The target is a bacterial hydrogenase formation chaperone of the HypC/HybG/HupF family: MCVAVPGKIVAIDESLMATVDFGGSSRDVSVSLLNSPAVGDYVIVHAGFALHKVDPKEAEQTIELMASILNEPSRPE

The starting design is a 91-residue minibinder: MRELVLLMGRVLQGKGDRILRRAGNRLERMAEHAGYMEILRAIEEAERIKREEGDEFAADTLIILRRAFEYYIADGNDERLRNSIEALARQ

Computed backbone of the complex, before any changes:
């Protein structure tokens, strides 16, 4: 199952390259597609670019949902 | 819009890929007279070709360019489109 998890912008440099945190792992991502990108924004990332911002409440709900799925017990095979 | 479409074409020409160079040449020829949808279709056609070839990097470049142009169509933000084109040029 593949669900896009929002990442949080934690730093942006002068060239619009950002560090984006995905719950403990970070990636360098261009934010050049965004209007007024800021530290603290949640974003959906593809191909090294942030495609759009996500509302913080919706982002937190998505993160919370994904955390609950990852904590589900594995089914015995 | 003409200047930005020319810039989009030049970025694709610089990627060292035959299909991207062809798409870039097409965009340059279109820049004078083409409407938004013609430009979008040209990008999408190249994207489809590179995806079918399994060239994810080239296909992703075209996906990002298409998204940048779609956002430009929606609100006319020249600076954002230019910044996005420049970011693609550096990849």

The site combines strand residues of the target, including H46, F49 and L51, with loops around A47 and from S32 to N35. It offers hydrophobic side chains alongside backbone groups open to hydrogen bonding, and the binder meets it mainly with helices 4 and 5. Every structure and binding effect described here is computed, not measured. Each variant makes one mutation in the parent, the best design so far.

We begin with Y71N, on binder helix 4, where the tyrosine rests against target L33 and hydrogen-bonds to the backbone of L51. Predicted binding is stronger, and this variant becomes the parent. The asparagine trades those contacts for a hydrogen bond to the L33 backbone, suggesting that a short polar side chain suits this loop better than a ring.

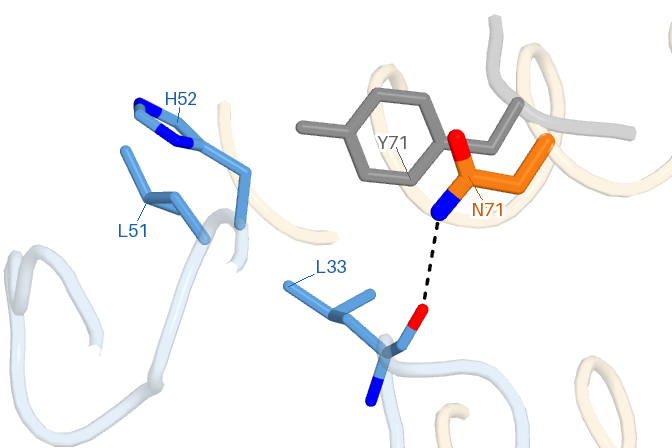
Y71N, with the old side chain in gray, the new one in orange, and target residues L33, L51 and H52 in blue. These views use one predicted model apiece and draw its polar contacts as dashes; the discussion ignores those that don't recur across predictions.

On helix 5, S84A removes the hydroxyl of a serine that hydrogen-bonds to the backbone of target S32. The result is a large predicted loss. The model cannot place this binder reliably, perhaps because the serine's bond helps position the helix against the loop.

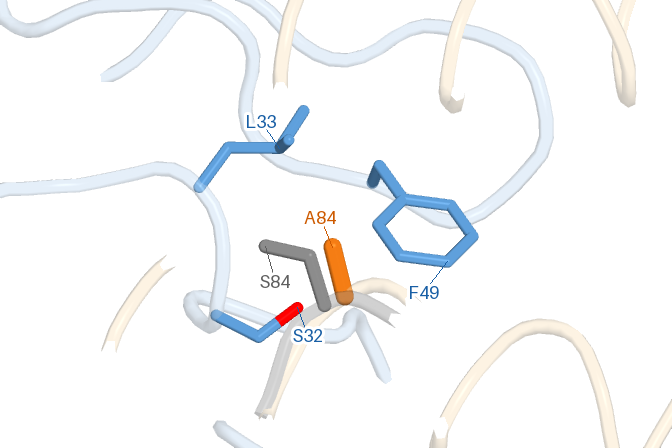
S84A overlaid on the parent's pose, with target S32, L33 and F49.

R80K exchanges one positive residue for another on helix 5, where the arginine lies against target L33 and hydrogen-bonds to N35. The calculation strongly disfavors it, and no dependable binding geometry emerges. Charge alone seems insufficient: lysine lacks arginine's broad, flat tip with its multiple hydrogen-bond donors.

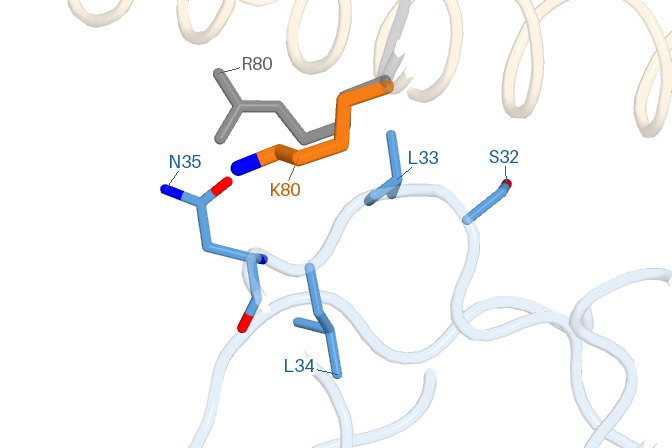
R80K overlaid on the parent's pose, with target S32, L33, L34 and N35.

In a binder loop, N77D puts a negative charge on a residue that only grazes target N35 in the parent. Predicted binding is essentially unchanged, so the parent stays. The aspartate finds no lasting partner, while contacts elsewhere shift in both directions. The asparagine probably contributes little.

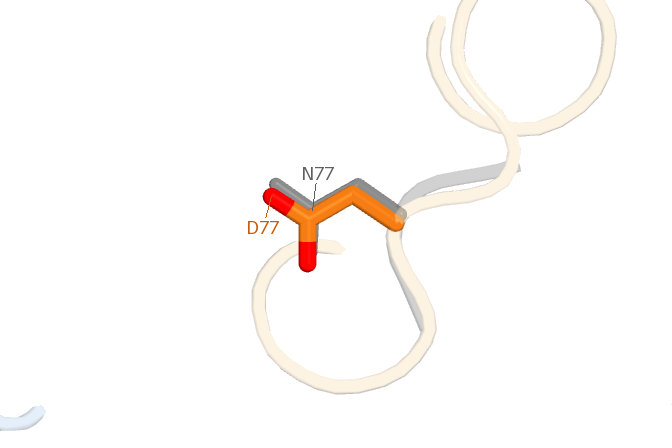
N77D, with the parent overlaid on the variant's pose and no target residue close enough to show.

N71L replaces the asparagine bonded to the target's L33 backbone with a hydrophobic residue of similar size. This variant is less likely to bind, by the model. Leucine packs against L33 and binder S84 gains a bond to target S32, but these apparently do not compensate for losing the amide's hydrogen bond.

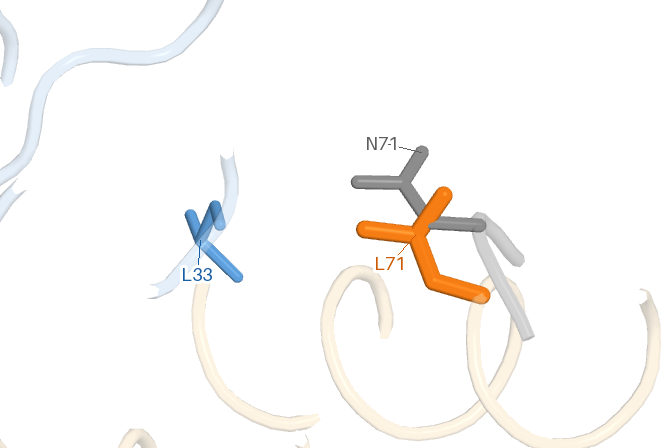
N71L beside target L33.

At the binder's C-terminus, Q91W swaps a glutamine that leans on target F49 for tryptophan. The mutation is predicted to weaken binding. Tryptophan keeps the F49 contact, touches target A47 and bonds to its backbone, while binder I64 loses contact with A47. The ring may disturb existing packing, though the contacts do not clearly explain the loss.

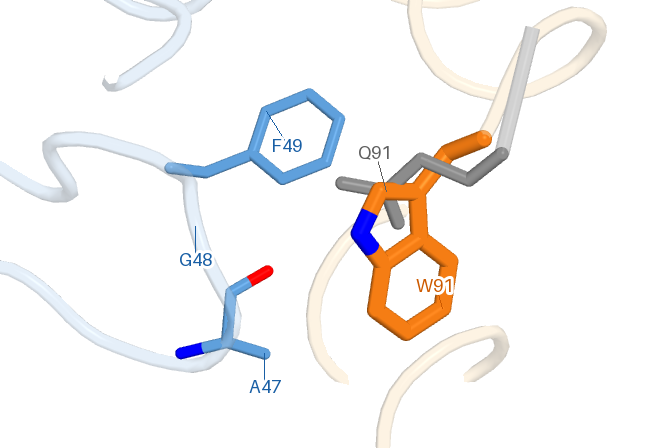
Q91W with target A47, G48 and F49.

I63M changes a helix 4 isoleucine that has no consistent contact with the target. It brings a predicted gain and joins Y71N in the parent. Methionine reaches target L51, plausibly because its longer, unbranched chain can span the gap to that hydrophobic surface. The wider interface shifts too: binder R80 gains contacts with target S32 and the L34 backbone, while binder I64 loses those with L33 and A47.

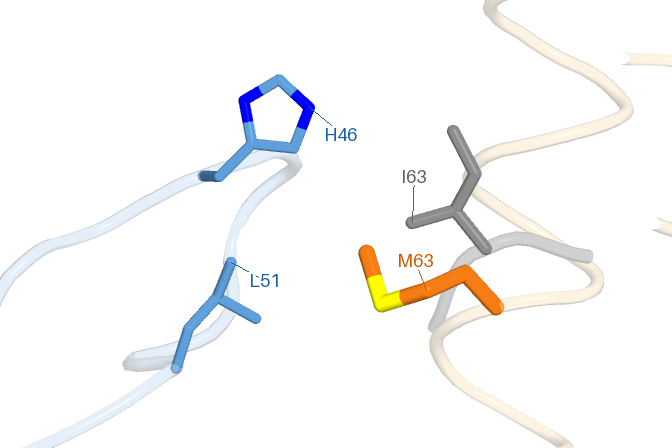
I63M with target H46 and L51.

Next door, I64E turns an isoleucine packed against target F49 into glutamate. Predicted binding is far weaker, and the model finds no convincing complex. The likely problem is burying a charge, since glutamate must shed water to sit against a hydrophobic ring and gets little in return.

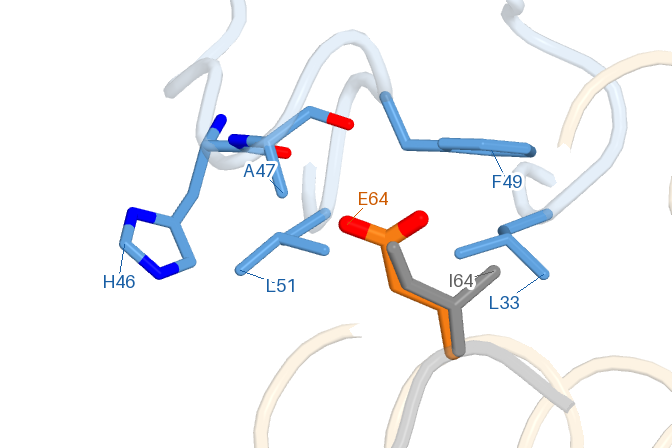
I64E overlaid on the parent's pose, with target L33, H46, A47, F49 and L51.

N83K lengthens a helix 5 residue that touches target S15 and gives it a positive charge. The calculation has no real preference, and the mutation is not kept. Lysine reaches both S15 and L16 of the target, but extra contact here appears to be worth little.

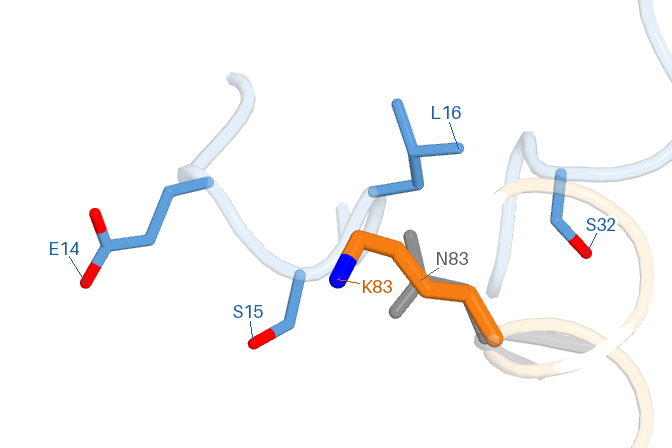
N83K with target E14, S15, L16 and S32.

R67V shortens a helix 4 arginine that lies along target L33 and hydrogen-bonds to the L51 backbone. Predicted binding holds about level, leaving the parent in place. Valine retains the L33 contact without the bond. Helix 4 gains packing elsewhere as helix 5 loses contacts, and these changes may cancel out.

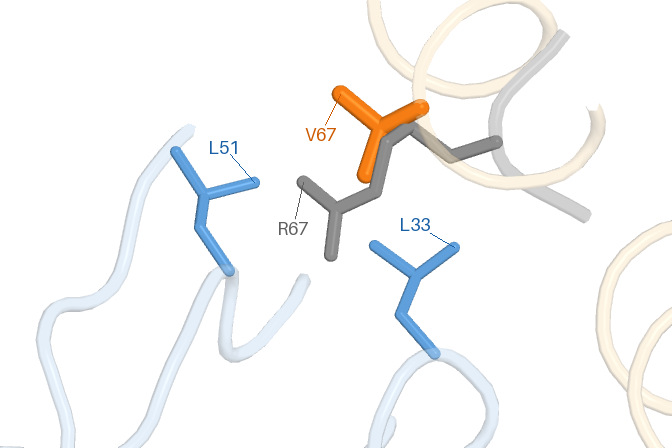
R67V with target L33 and L51.

L88P introduces proline into helix 5, in place of a leucine that sits against target F49. By the model, this variant is much less likely to bind. Its placement on the target becomes uncertain. Proline lacks the backbone NH that a helix uses for hydrogen bonding, so it probably distorts the helix as well as removing leucine's packing.

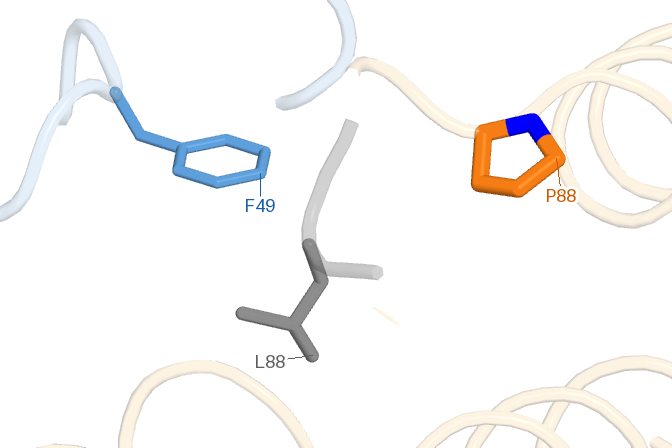
L88P overlaid on the parent's pose, with target F49.

Q91F puts phenylalanine at the terminus, where glutamine now both touches target F49 and bonds to the A47 backbone. The calculation disfavors the change. Phenylalanine gives up those contacts and settles against target G48. Since tryptophan makes the A47 bond and still falls short, the shared difficulty may be aromatic bulk at this position.

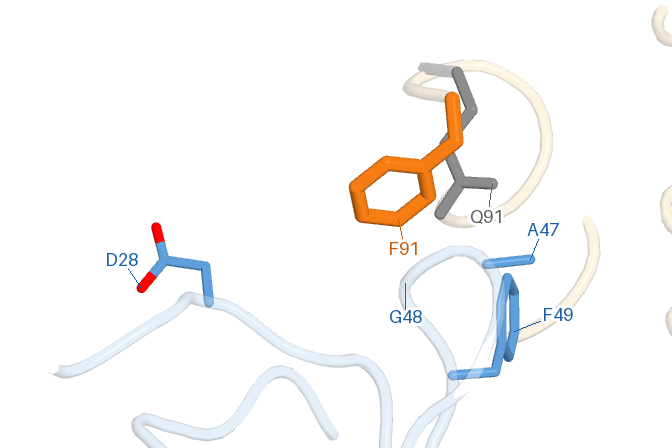
Q91F with target D28, A47, G48 and F49.

N71W places a bulky ring system where asparagine bonds to the backbone of target L33. A large predicted loss follows, with no well-defined bound arrangement. Tyrosine, leucine and tryptophan all trail asparagine here, which points to a need for a compact hydrogen-bonding group.

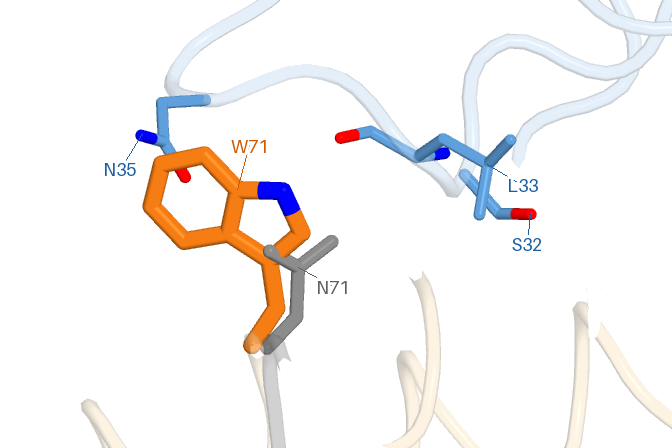
N71W overlaid on the parent's pose, with target S32, L33 and N35.

On helix 3, E44K reverses the charge of a glutamate with no regular partner on the target. Predicted binding barely moves, and the parent is retained. Lysine makes no persistent contact either, so this position is probably too far from the site for its charge to matter much.

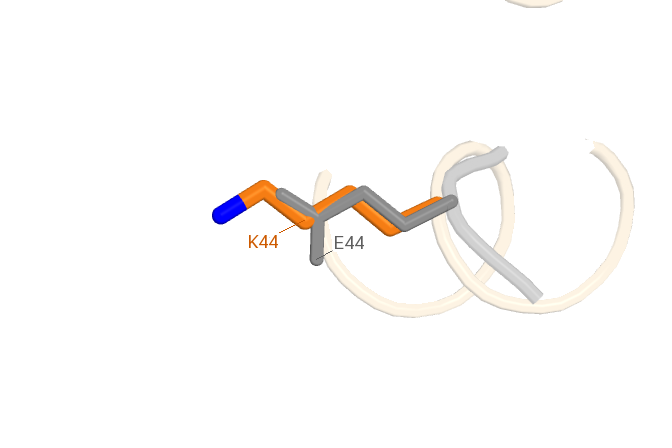
E44K, with no target residue close enough to show.

S84A now comes up in the parent carrying M63, where the serine hydrogen-bonds to target S32. Predicted binding is weaker, though the drop is smaller than before. Alanine only brushes target S32 and L33, while binder N83 picks up L16. A loss in both backgrounds supports a role for the hydroxyl.

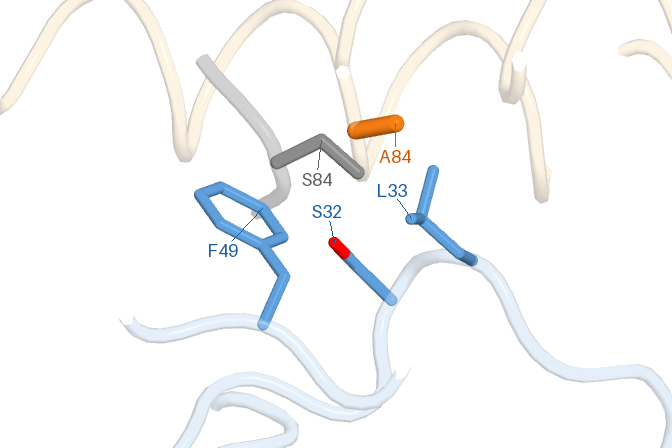
S84A with target S32, L33 and F49.

S84Y replaces the same serine, bonded to target S32, with a residue that carries its hydroxyl on a large ring. It is predicted to weaken binding sharply. The model no longer settles on a trustworthy complex, presumably because the ring crowds the interface and holds the hydroxyl too far out.

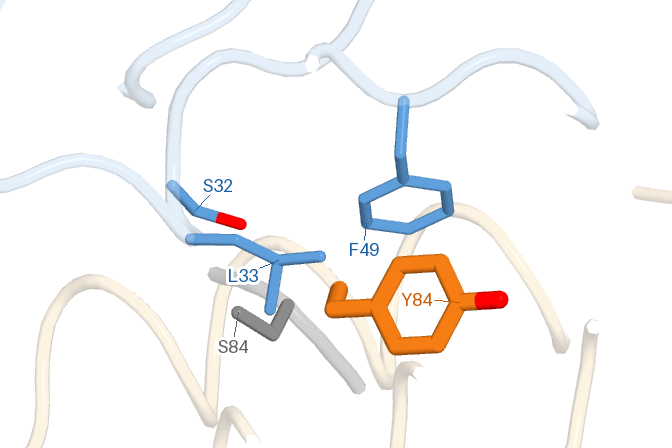
S84Y overlaid on the parent's pose, with target S32, L33 and F49.

K50A trims a helix 3 lysine that makes no sustained contact with the target. The calculation favors it, and it is carried into the parent. Alanine does not engage the target either. Elsewhere, binder R80 exchanges its packing against target S32 for hydrogen bonds to the S32 and L33 backbone, and binder Q91 loses its bond to A47. Alanine's preference for helices might help indirectly, but the contacts leave the cause unclear.

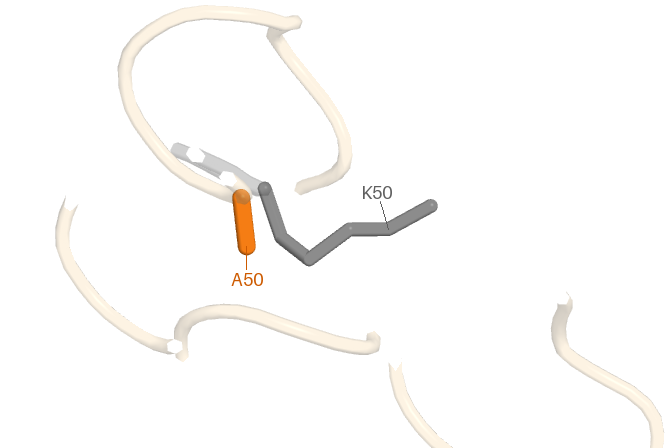
K50A, with no target residue near enough to draw.

S84L substitutes a branched hydrophobic side chain for the serine bonded to target S32. Predicted binding is much weaker. Leucine touches target S32, L33 and F49, but the serine's bond is gone, as are those from binder R80 to the S32 and L33 backbone. Added packing seems a poor replacement for this polar network.

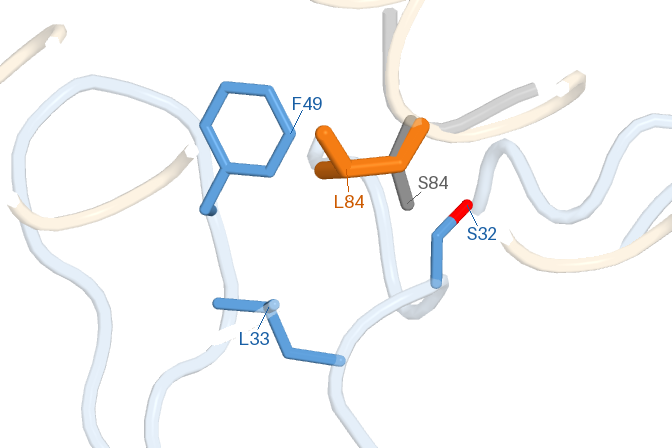
S84L with target S32, L33 and F49.

The best design combines K50A, I63M and Y71N, has a confidently modelled interface, and is predicted to bind far more strongly than the start: MRELVLLMGRVLQGKGDRILRRAGNRLERMAEHAGYMEILRAIEEAERIAREEGDEFAADTLMILRRAFENYIADGNDERLRNSIEALARQ

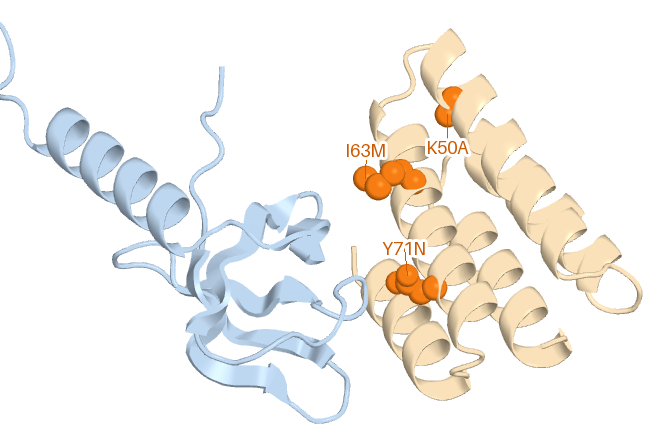
The whole final complex, with the target in pale blue, the binder in pale orange, and side chains that differ from the start as orange spheres.

The predictions favor a binder that covers the target's hydrophobic strand residues and hydrogen-bonds along its S32 to N35 loop. For the hydrophobic part, binder I64, A87 and L88 gather around target F49, and a long, flexible methionine at 63 reaches L51. Beside them, binder D60 bonds to target H46, although no variant tests that pairing.

Along the loop, the model prefers precisely sized polar side chains: asparagine at 71 for the target's L33 backbone, serine at 84 for S32, and arginine at 80 for N35 and the backbone from S32 to L34. Binder positions 44, 67, 77 and 83 tolerate the substitutions tried, and alanine is favored over lysine at 50, outside the interface. The calculations argue against a negative charge at 64, proline at 88, lysine at 80, aromatic rings at 91, and hydrophobic or bulky replacements at 71 and 84, even when they touch more of the target.